# Fitting a nanobody to a blue copper domain

A site that mixes exposed backbone, nonpolar side chains and acidic groups poses a chemical problem: a binder must cover the greasy surfaces while compensating polar groups for the water they lose. Here the site belongs to a blue (type 1) copper domain-containing protein from Nitrososphaerota, and the binder is a 125-residue nanobody. All structures and outcomes come from computational prediction, not measurement.

Target sequence: MPTKVSRPGCDETDTCYIPSTITVAKGEPVVWVNEDVAFHSVTSGIYDSPTGLFDSGHMDPYQSFSFTFDESGNYDYYCTLHPWMKGQVIVE

Starting nanobody: QVQLVESGGGSVQAGGSLRLSCAASGRLDSNHIDAWFRQAPGKERENVAVIVSRSGSTYYAESVKGRFTISRDNAKNTVYLQMNSLKPEDTAVYYCAAVEPTRFKVLGSSSYDYWGQGTQVTVSS

The two are predicted to dock like this:
Amino acid sequence: MPTKVSRPGCDETDTCYIPSTITVAKGEPVVWVNEDVAFHSVTSGIYDSPTGLFDSGHMDPYQSFSFTFDESGNYDYYCTLHPWMKGQVIVE
Amino acid sequence: QVQLVESGGGSVQAGGSLRLSCAASGRLDSNHIDAWFRQAPGKERENVAVIVSRSGSTYYAESVKGRFTISRDNAKNTVYLQMNSLKPEDTAVYYCAAVEPTRFKVLGSSSYDYWGQGTQVTVSS
Repeated sequence: MPTKVSRPGCDETDTCYIPSTITVAKGEPVVWVNEDVAFHSVTSGIYDSPTGLFDSGHMDPYQSFSFTFDESGNYDYYCTLHPWMKGQVIVE
Repeated sequence: QVQLVESGGGSVQAGGSLRLSCAASGRLDSNHIDAWFRQAPGKERENVAVIVSRSGSTYYAESVKGRFTISRDNAKNTVYLQMNSLKPEDTAVYYCAAVEPTRFKVLGSSSYDYWGQGTQVTVSS
């Protein structure tokens, strides 16, 4: 099980977070489910610059995390363990 | 191929309860995810509840938290929505939905591949 794998992993095929960009309404929960065999995180911000808005911490395989957004906007997030894993939530 | 069939809809007065069922005919991965959605007239379809089959974890829209409970009977391949303390604003067509696992899934309204036909819930004041 590779823990810090560089390309050509999921970022080449846009399959790290599935989907990498999601649109939701304010007040709807966004649910992340780690269905991989590796540990991951859902950490708001960009690599090495977390915003502090949300952070799942390390998610074991099959752990889930949820966050509900109260304000419209675009929210980037990443995996602290695999910096090439990037996603975005668009809240309308 | 998976088919989802909802049942249990109907009319009830405010403050009442209903239990919706969604039976799946076909095989779903033991790690699949089920959800309930609803669509009121003139409104966008909204996610009401999610259950992760593997862990049993549940998540709810704020508008129903504390009143609705999603659950699953794996032996019957059926997911339920228990709706208590119903309000007129809960009036909608309710849909069950399901999606198979991937590597790392992010769930919103467009994330589900399988959908039921819908069942009407009407709550009168």

Numbering is sequential along each chain and follows no antibody scheme. Each trial edits the baseline, the best design so far.

## Trial 1: L107F and S111Y

In the binder's CDR3 loop, L107 rests on target V31 and shares a backbone hydrogen bond with it, while S111 grazes target P19 and I22. Do L107F and S111Y loosen the binder's hold?

Prediction: Yes, the modelled hold is greatly reduced. No reliable pose emerges. The rings may crowd the interface, though neither edit is tested alone.

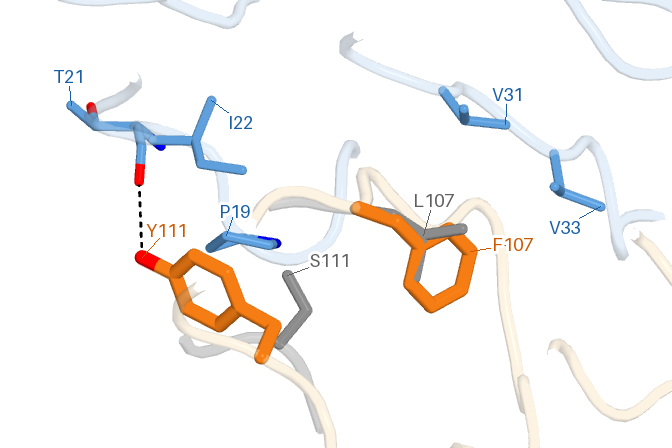
L107F and S111Y near target P19, I22 and V31, with old side chains gray, new ones orange and target residues blue. Throughout, dashed lines are the polar contacts of just the one model drawn; a bond that most other predictions lack is treated as absent in the text.

## Trial 2: R54K, F104Y and L107A

Binder R54, in CDR2, lies against target Y62, and binder L107 against target V31. In CDR3, F104 nestles among target Y17, W32, V33, N34, H40, V42 and M59. Are R54K, F104Y and L107A together positive, negative or null for affinity?

Prediction: Strongly negative, most likely. The binder's placement becomes uncertain. Burying a hydroxyl at 104 could be costly, but the other edits may also contribute.

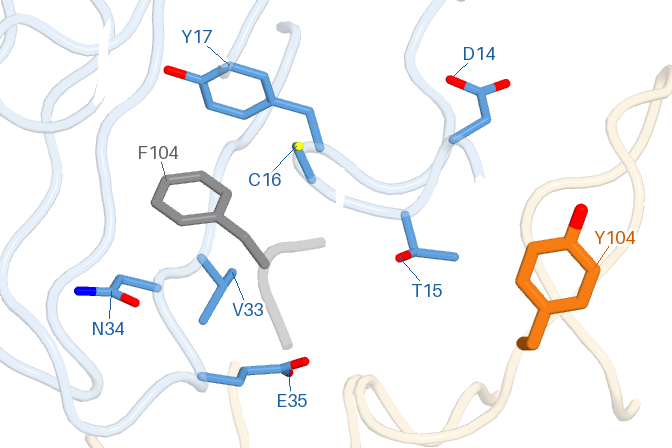
F104Y laid onto the earlier pose, near target Y17, V33 and N34.

## Trial 3: F104M, K105I and S111R

Binder F104 fills its pocket, K105 pairs with the backbone of target V33, and binder S111 skims target P19 and I22. Do F104M, K105I and S111R improve binding?

Prediction: No, computed binding is far worse. There is no dependable complex to inspect. Losing the flat aromatic ring is one possible cause.

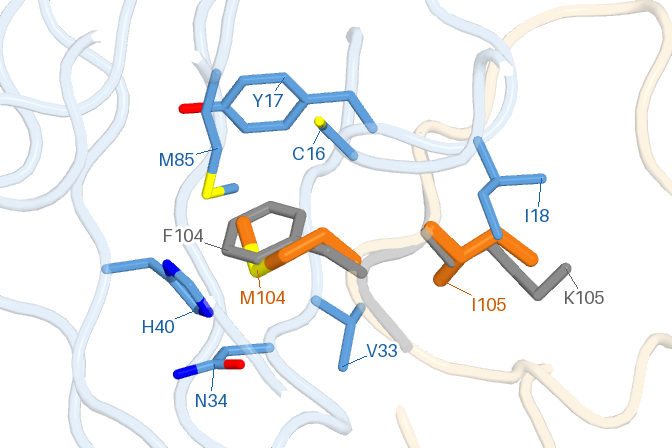
F104M and K105I near target Y17, I18, V33 and H40.

## Trial 4: V52W

V52, in the binder's CDR2, makes nonpolar contact with target V33. What does V52W do to the strength of the complex?

Prediction: It is expected to weaken it greatly. The binder finds no convincing position, perhaps because tryptophan is too large for a space that suits valine.

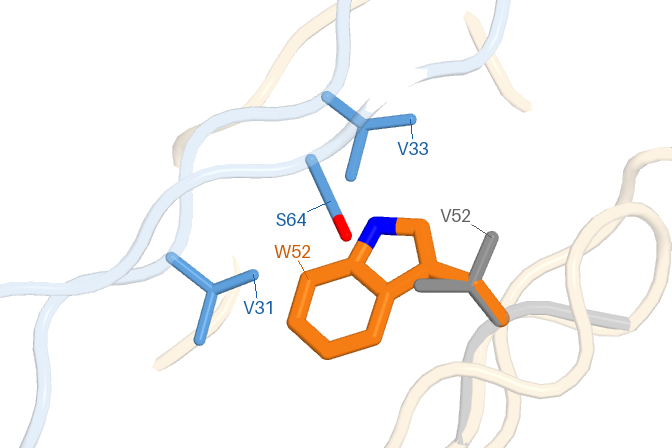
V52W laid onto the earlier pose, near target V31, V33 and S64.

## Trial 5: G108Y

G108, in CDR3, only brushes target I22. Does G108Y make a worse binder than the baseline?

Prediction: Yes, a far worse one, with no trustworthy modelled pose. Glycine fits tight spaces and permits unusual backbone angles, and tyrosine may sacrifice either advantage.

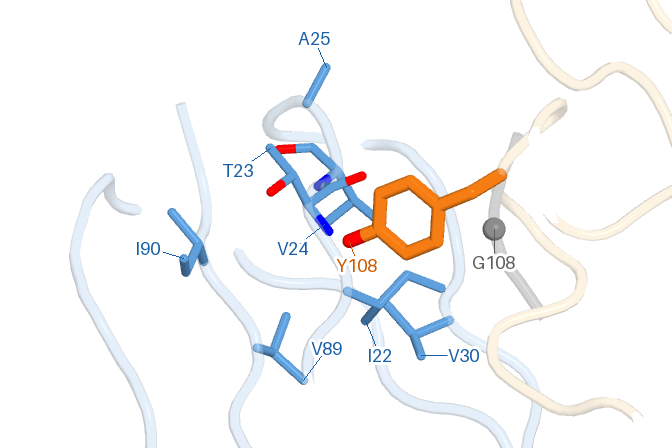
G108Y laid onto the earlier pose, near target I22, T23 and V24.

## Trial 6: P101Y, K105D and G108R

Within CDR3, P101 touches target E35, K105 bonds to the backbone of target V33, and G108 grazes target I22. Can P101Y, K105D and G108R be made without losing binding?

Prediction: No, binding likely drops sharply. The geometry is unresolved. Added bulk or an aspartate near the target's acidic loop could be responsible.

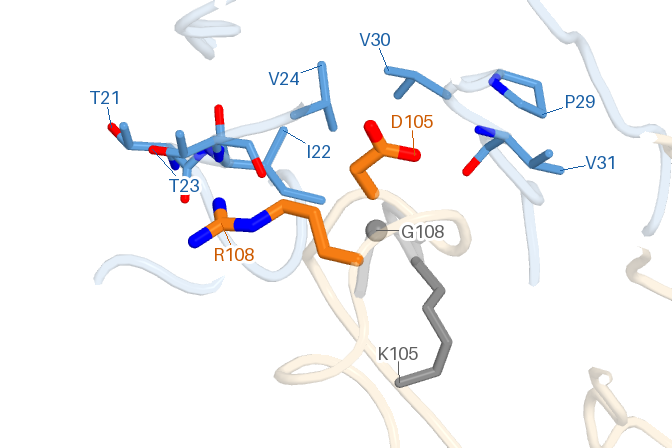
K105D and G108R laid onto the earlier pose, near target I22, V30 and V31.

## Trial 7: L107Y

Binder L107 meets target V31 through both packing and a backbone hydrogen bond. Does L107Y alone reduce the hold?

Prediction: Yes, the expected hold is much weaker. No clear pose survives. Together with the earlier phenylalanine variant, this suggests that a rigid ring fits poorly here.

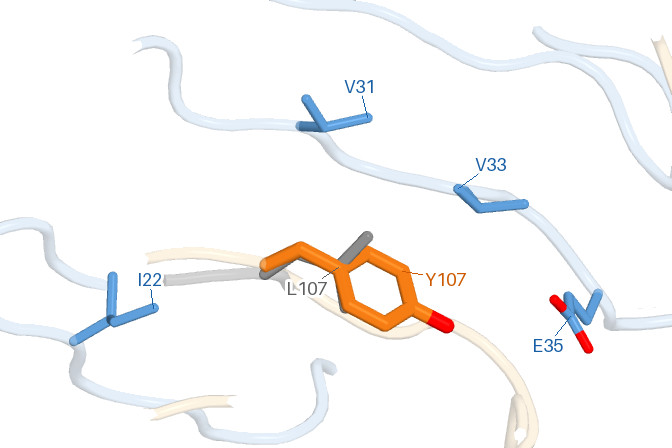
L107Y near target I22, V31 and V33.

## Trial 8: V52S and V106T

Binder V52 touches target V33, while V106, in CDR3, sits among target Y17, I18, I22 and W32. How do V52S and V106T rate for affinity: positive, negative or null?

Prediction: Very negative, most likely. The complex cannot be modelled reliably. Both edits put hydroxyls against nonpolar surfaces, where they may lose water without finding a partner.

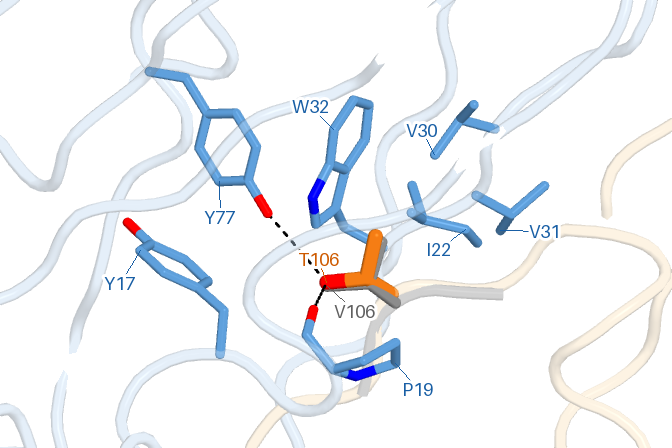
V106T near target Y17, I22 and W32.

## Trial 9: V52R

Binder V52 rests against target V33, not far from the target's acidic E35. Does V52R make the nanobody bind better?

Prediction: No, it is predicted to bind much worse. Its placement is uncertain. The tryptophan, serine and arginine variants are all consistent with a need for a compact, nonpolar side chain.

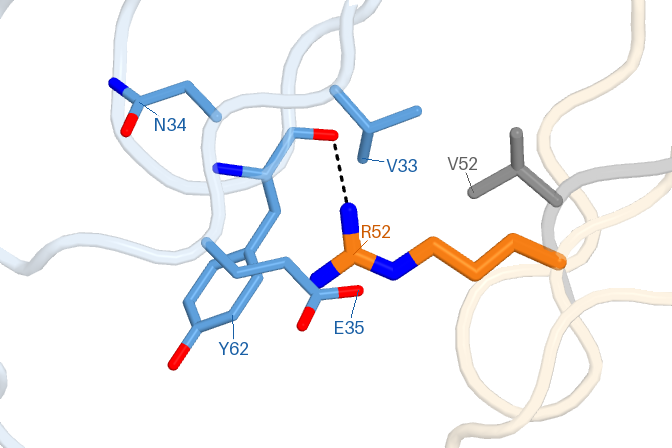
V52R near target V33, E35 and Y62.

## Trial 10: G108R

Binder G108 makes only glancing contact with target I22. What does G108R by itself do to the complex's strength?

Prediction: It weakens the modelled complex severely, leaving no credible pose. Flexible arginine, like tyrosine, may lack room or distort the loop.

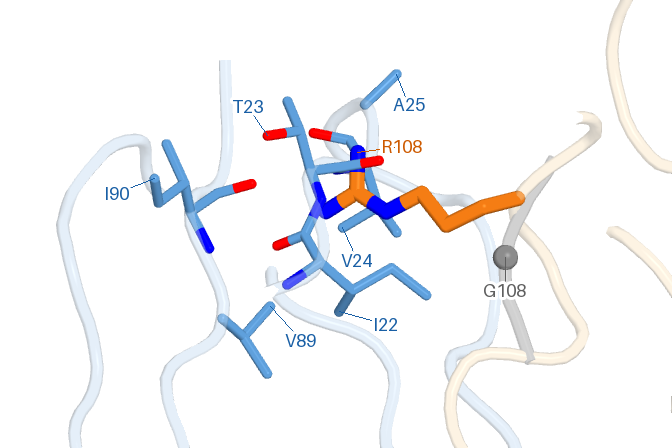
G108R laid onto the earlier pose, near target I22, T23 and V24.

## Trial 11: S55G

S55, in CDR2, lightly touches target Y62. Is the binder worse than the baseline after S55G?

Prediction: No, it is expected to bind far better, and S55G joins the baseline. G55 has no lasting target contact, so contacts do not explain the gain. Glycine may let CDR2 turn with less strain.

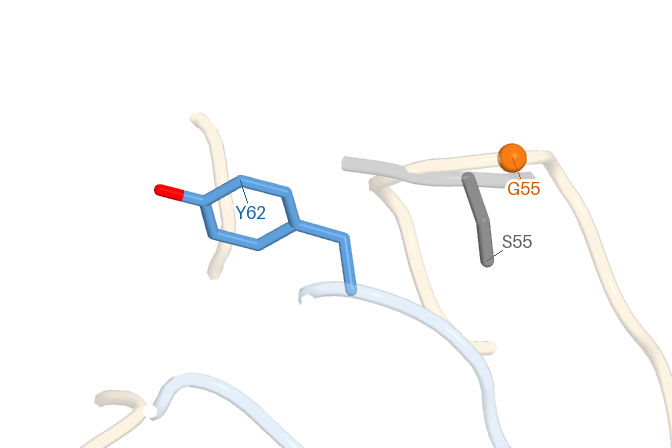
S55G near target Y62.

## Trial 12: L107V

Binder L107 lies against target V31, their backbones hydrogen-bonded. Can L107V be made without worrying about binding?

Prediction: No, binding likely drops. V107 keeps both interactions, and hydrogen bonds appear from binder N31 to target E35 and from binder S109 to target E28. These contacts do not explain the loss, though the shorter side chain may cover less surface.

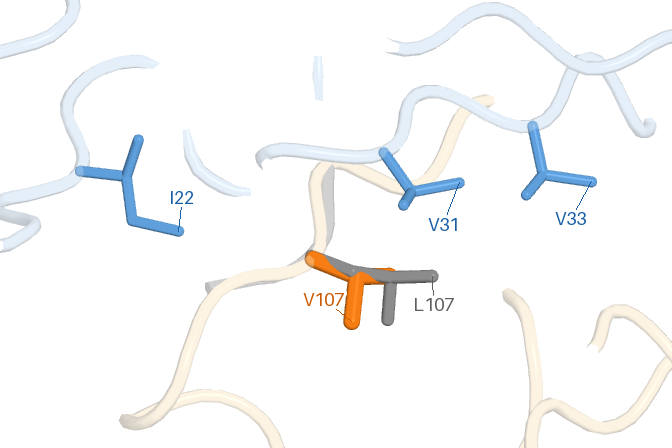
L107V near target I22, V31 and V33.

## Trial 13: Y59Q, R103H and V106M

Y59, in CDR2, covers target V31, S64 and S66, hydrogen-bonding to S64. R103, in CDR3, touches target V5, T15 and I18 and pairs with the backbone of target E35 and D36. Binder V106 sits among target Y17, I18, I22 and W32. Do Y59Q, R103H and V106M reduce the hold?

Prediction: Yes, the computed hold falls greatly. Binder Q59 hydrogen-bonds to target S64 and S66, and binder H103 shifts toward target P2 and T3. Binder M106 leaves target Y17 while reaching P19, T21, V30 and Y77, and binder P101 loses target E35. The new contacts may reflect a displaced, poorer fit.

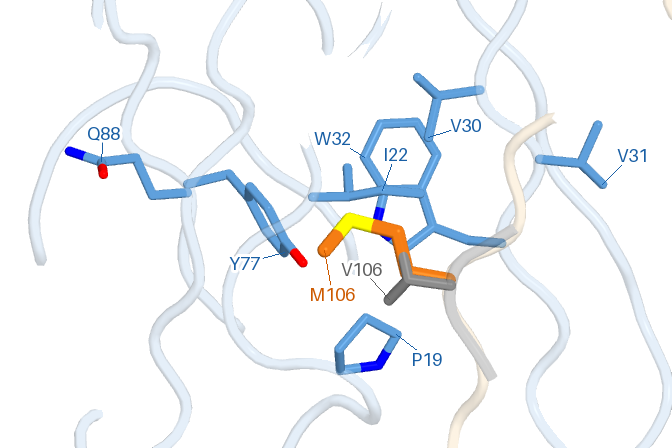
V106M near target P19, I22, V30, W32 and Y77.

## Trial 14: V99A, P101M and L107V

In CDR3, V99 has no persistent target contact, P101 touches target E35, and L107 meets target V31. Are V99A, P101M and L107V positive, negative or null for affinity?

Prediction: Null, most likely, so the baseline stays. M101 reaches target V33 as well as E35, which gains a salt bridge from binder R54 and a hydrogen bond from binder N31. The added packing and salt bridge may offset the cost of L107V.

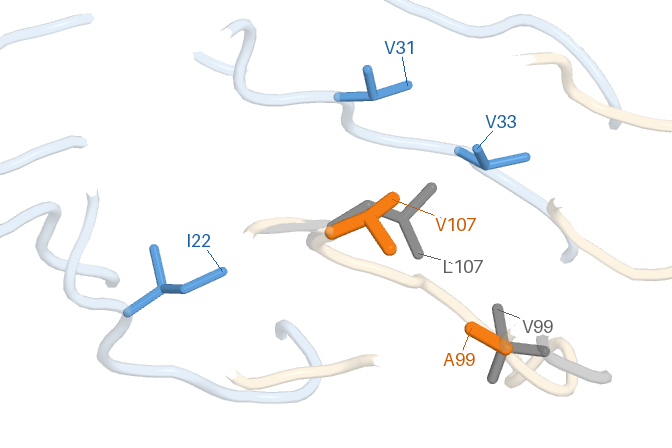
L107V and V99A with target I22, V31 and V33.

## Trial 15: Y59F and V106I

Binder Y59 hydrogen-bonds to target S64, and binder V106 occupies the hollow beside target I22 and W32. Do Y59F and V106I improve binding?

Prediction: No, expected binding is far worse. Both residues keep their packing partners, but F59 lacks the hydrogen bond, and binder V50 loses contact with target V31. The missing hydroxyl, the extra bulk at 106, or both could be the cause.

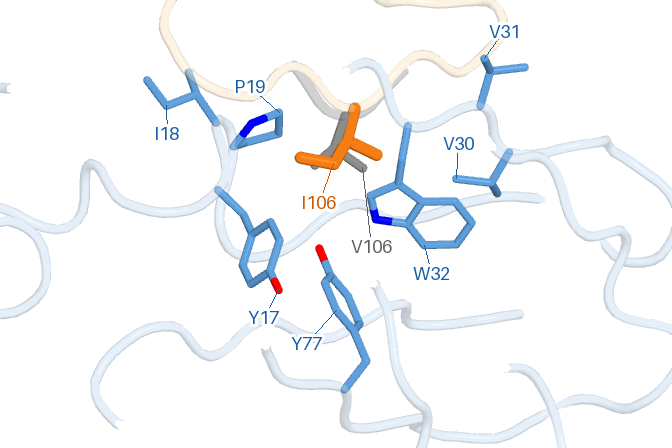
V106I near target Y17, I18 and W32.

## Trial 16: P101M, L107V and S110D

Binder P101 and L107 touch target E35 and V31 respectively, while S110, also in CDR3, has no regular target partner. What do P101M, L107V and S110D do to the complex's strength?

Prediction: They strengthen the modelled complex, and all three enter the baseline. M101 spans target V33 and E35, and binder V107 retains target V31. Binder N31 and R54 again engage target E35, and binder S57 gains a hydrogen bond to target S64. D110 makes no stable target contact. The advantage over trial 14 could come from adding D110 or keeping V99.

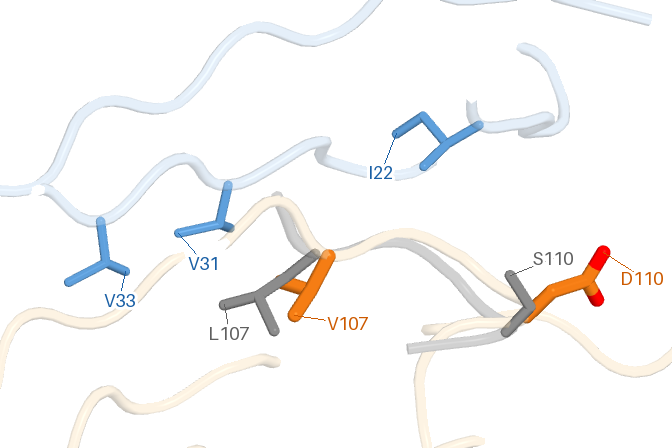
L107V and S110D with target I22, V31 and V33.

## Trial 17: R54Q, V106Y and S109I

Binder R54 forms a salt bridge with target E35 and leans on target Y62. Binder V106 touches target I18, I22 and W32, and S109, in CDR3, hydrogen-bonds to target E28. Do R54Q, V106Y and S109I leave the binder worse than the baseline?

Prediction: Yes, far worse, with no reliable computed pose. The edits remove a charge and a hydrogen-bonding hydroxyl and put a ring in valine's space. Any of these could matter.

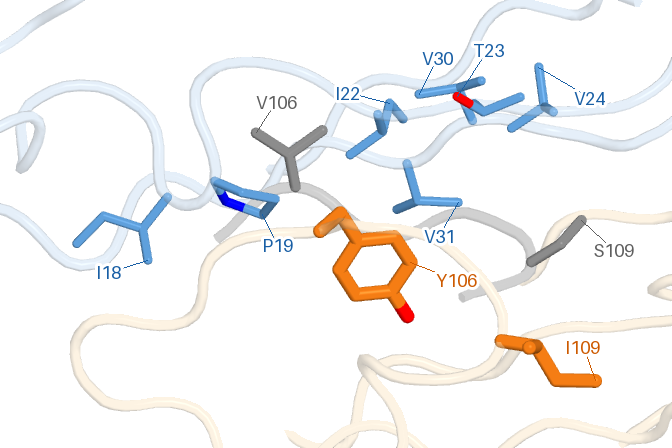
V106Y and S109I laid onto the earlier pose, near target I18, I22 and T23.

## Trial 18: D34E and K105R

D34, in CDR1, has no consistent target contact, and binder K105 pairs with the backbone of target V33. Can D34E and K105R be made without losing binding?

Prediction: Yes, binding should improve, and both edits are kept. E34 still lacks a steady target partner, and R105 retains the backbone bond. Binder I33, E46 and Y59 gain packing against target V33, E28 and P29 respectively. These charge-preserving edits may act indirectly, and neither can be credited alone.

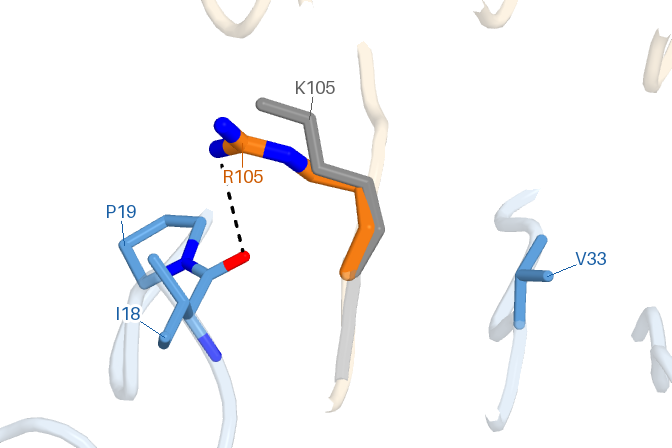
K105R near target I18, P19 and V33.

## What this target wants

The best design carries D34E, S55G, P101M, K105R, L107V and S110D, and is predicted to bind far better than the start, with a confidently modelled interface.

Final nanobody: QVQLVESGGGSVQAGGSLRLSCAASGRLDSNHIEAWFRQAPGKERENVAVIVSRGGSTYYAESVKGRFTISRDNAKNTVYLQMNSLKPEDTAVYYCAAVEMTRFRVVGSDSYDYWGQGTQVTVSS

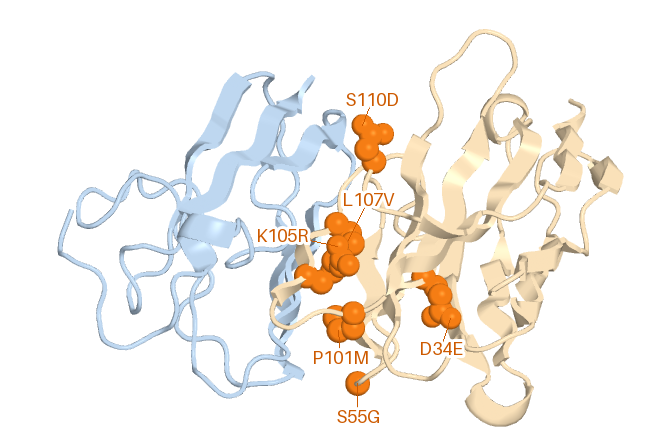
The whole final complex, with the target pale blue, the binder pale orange and side chains that differ from the start as orange spheres.

The predictions favor a CDR3 whose backbone, from 103 to 107, hydrogen-bonds to target I18, V31, V33, E35 and D36. They favor phenylalanine at binder 104 and valine at 106 for the largely nonpolar pockets, although these positions change only alongside others. Binder 107 suits an aliphatic side chain, with leucine preferred to valine when compared alone.

Around this core, the favored binder has a compact valine at 52, glycine at 55 and 108, and tyrosine at 59 to reach target S64. Binder R54 and R103 complement target E35 and D36, while binder M101, adopted only in combination, covers target V33 and E35.

The predictions argue against bulk at binder 52 or 108 and rings at 107. Less directly, they discourage adding polarity or changing size at 104 and 106.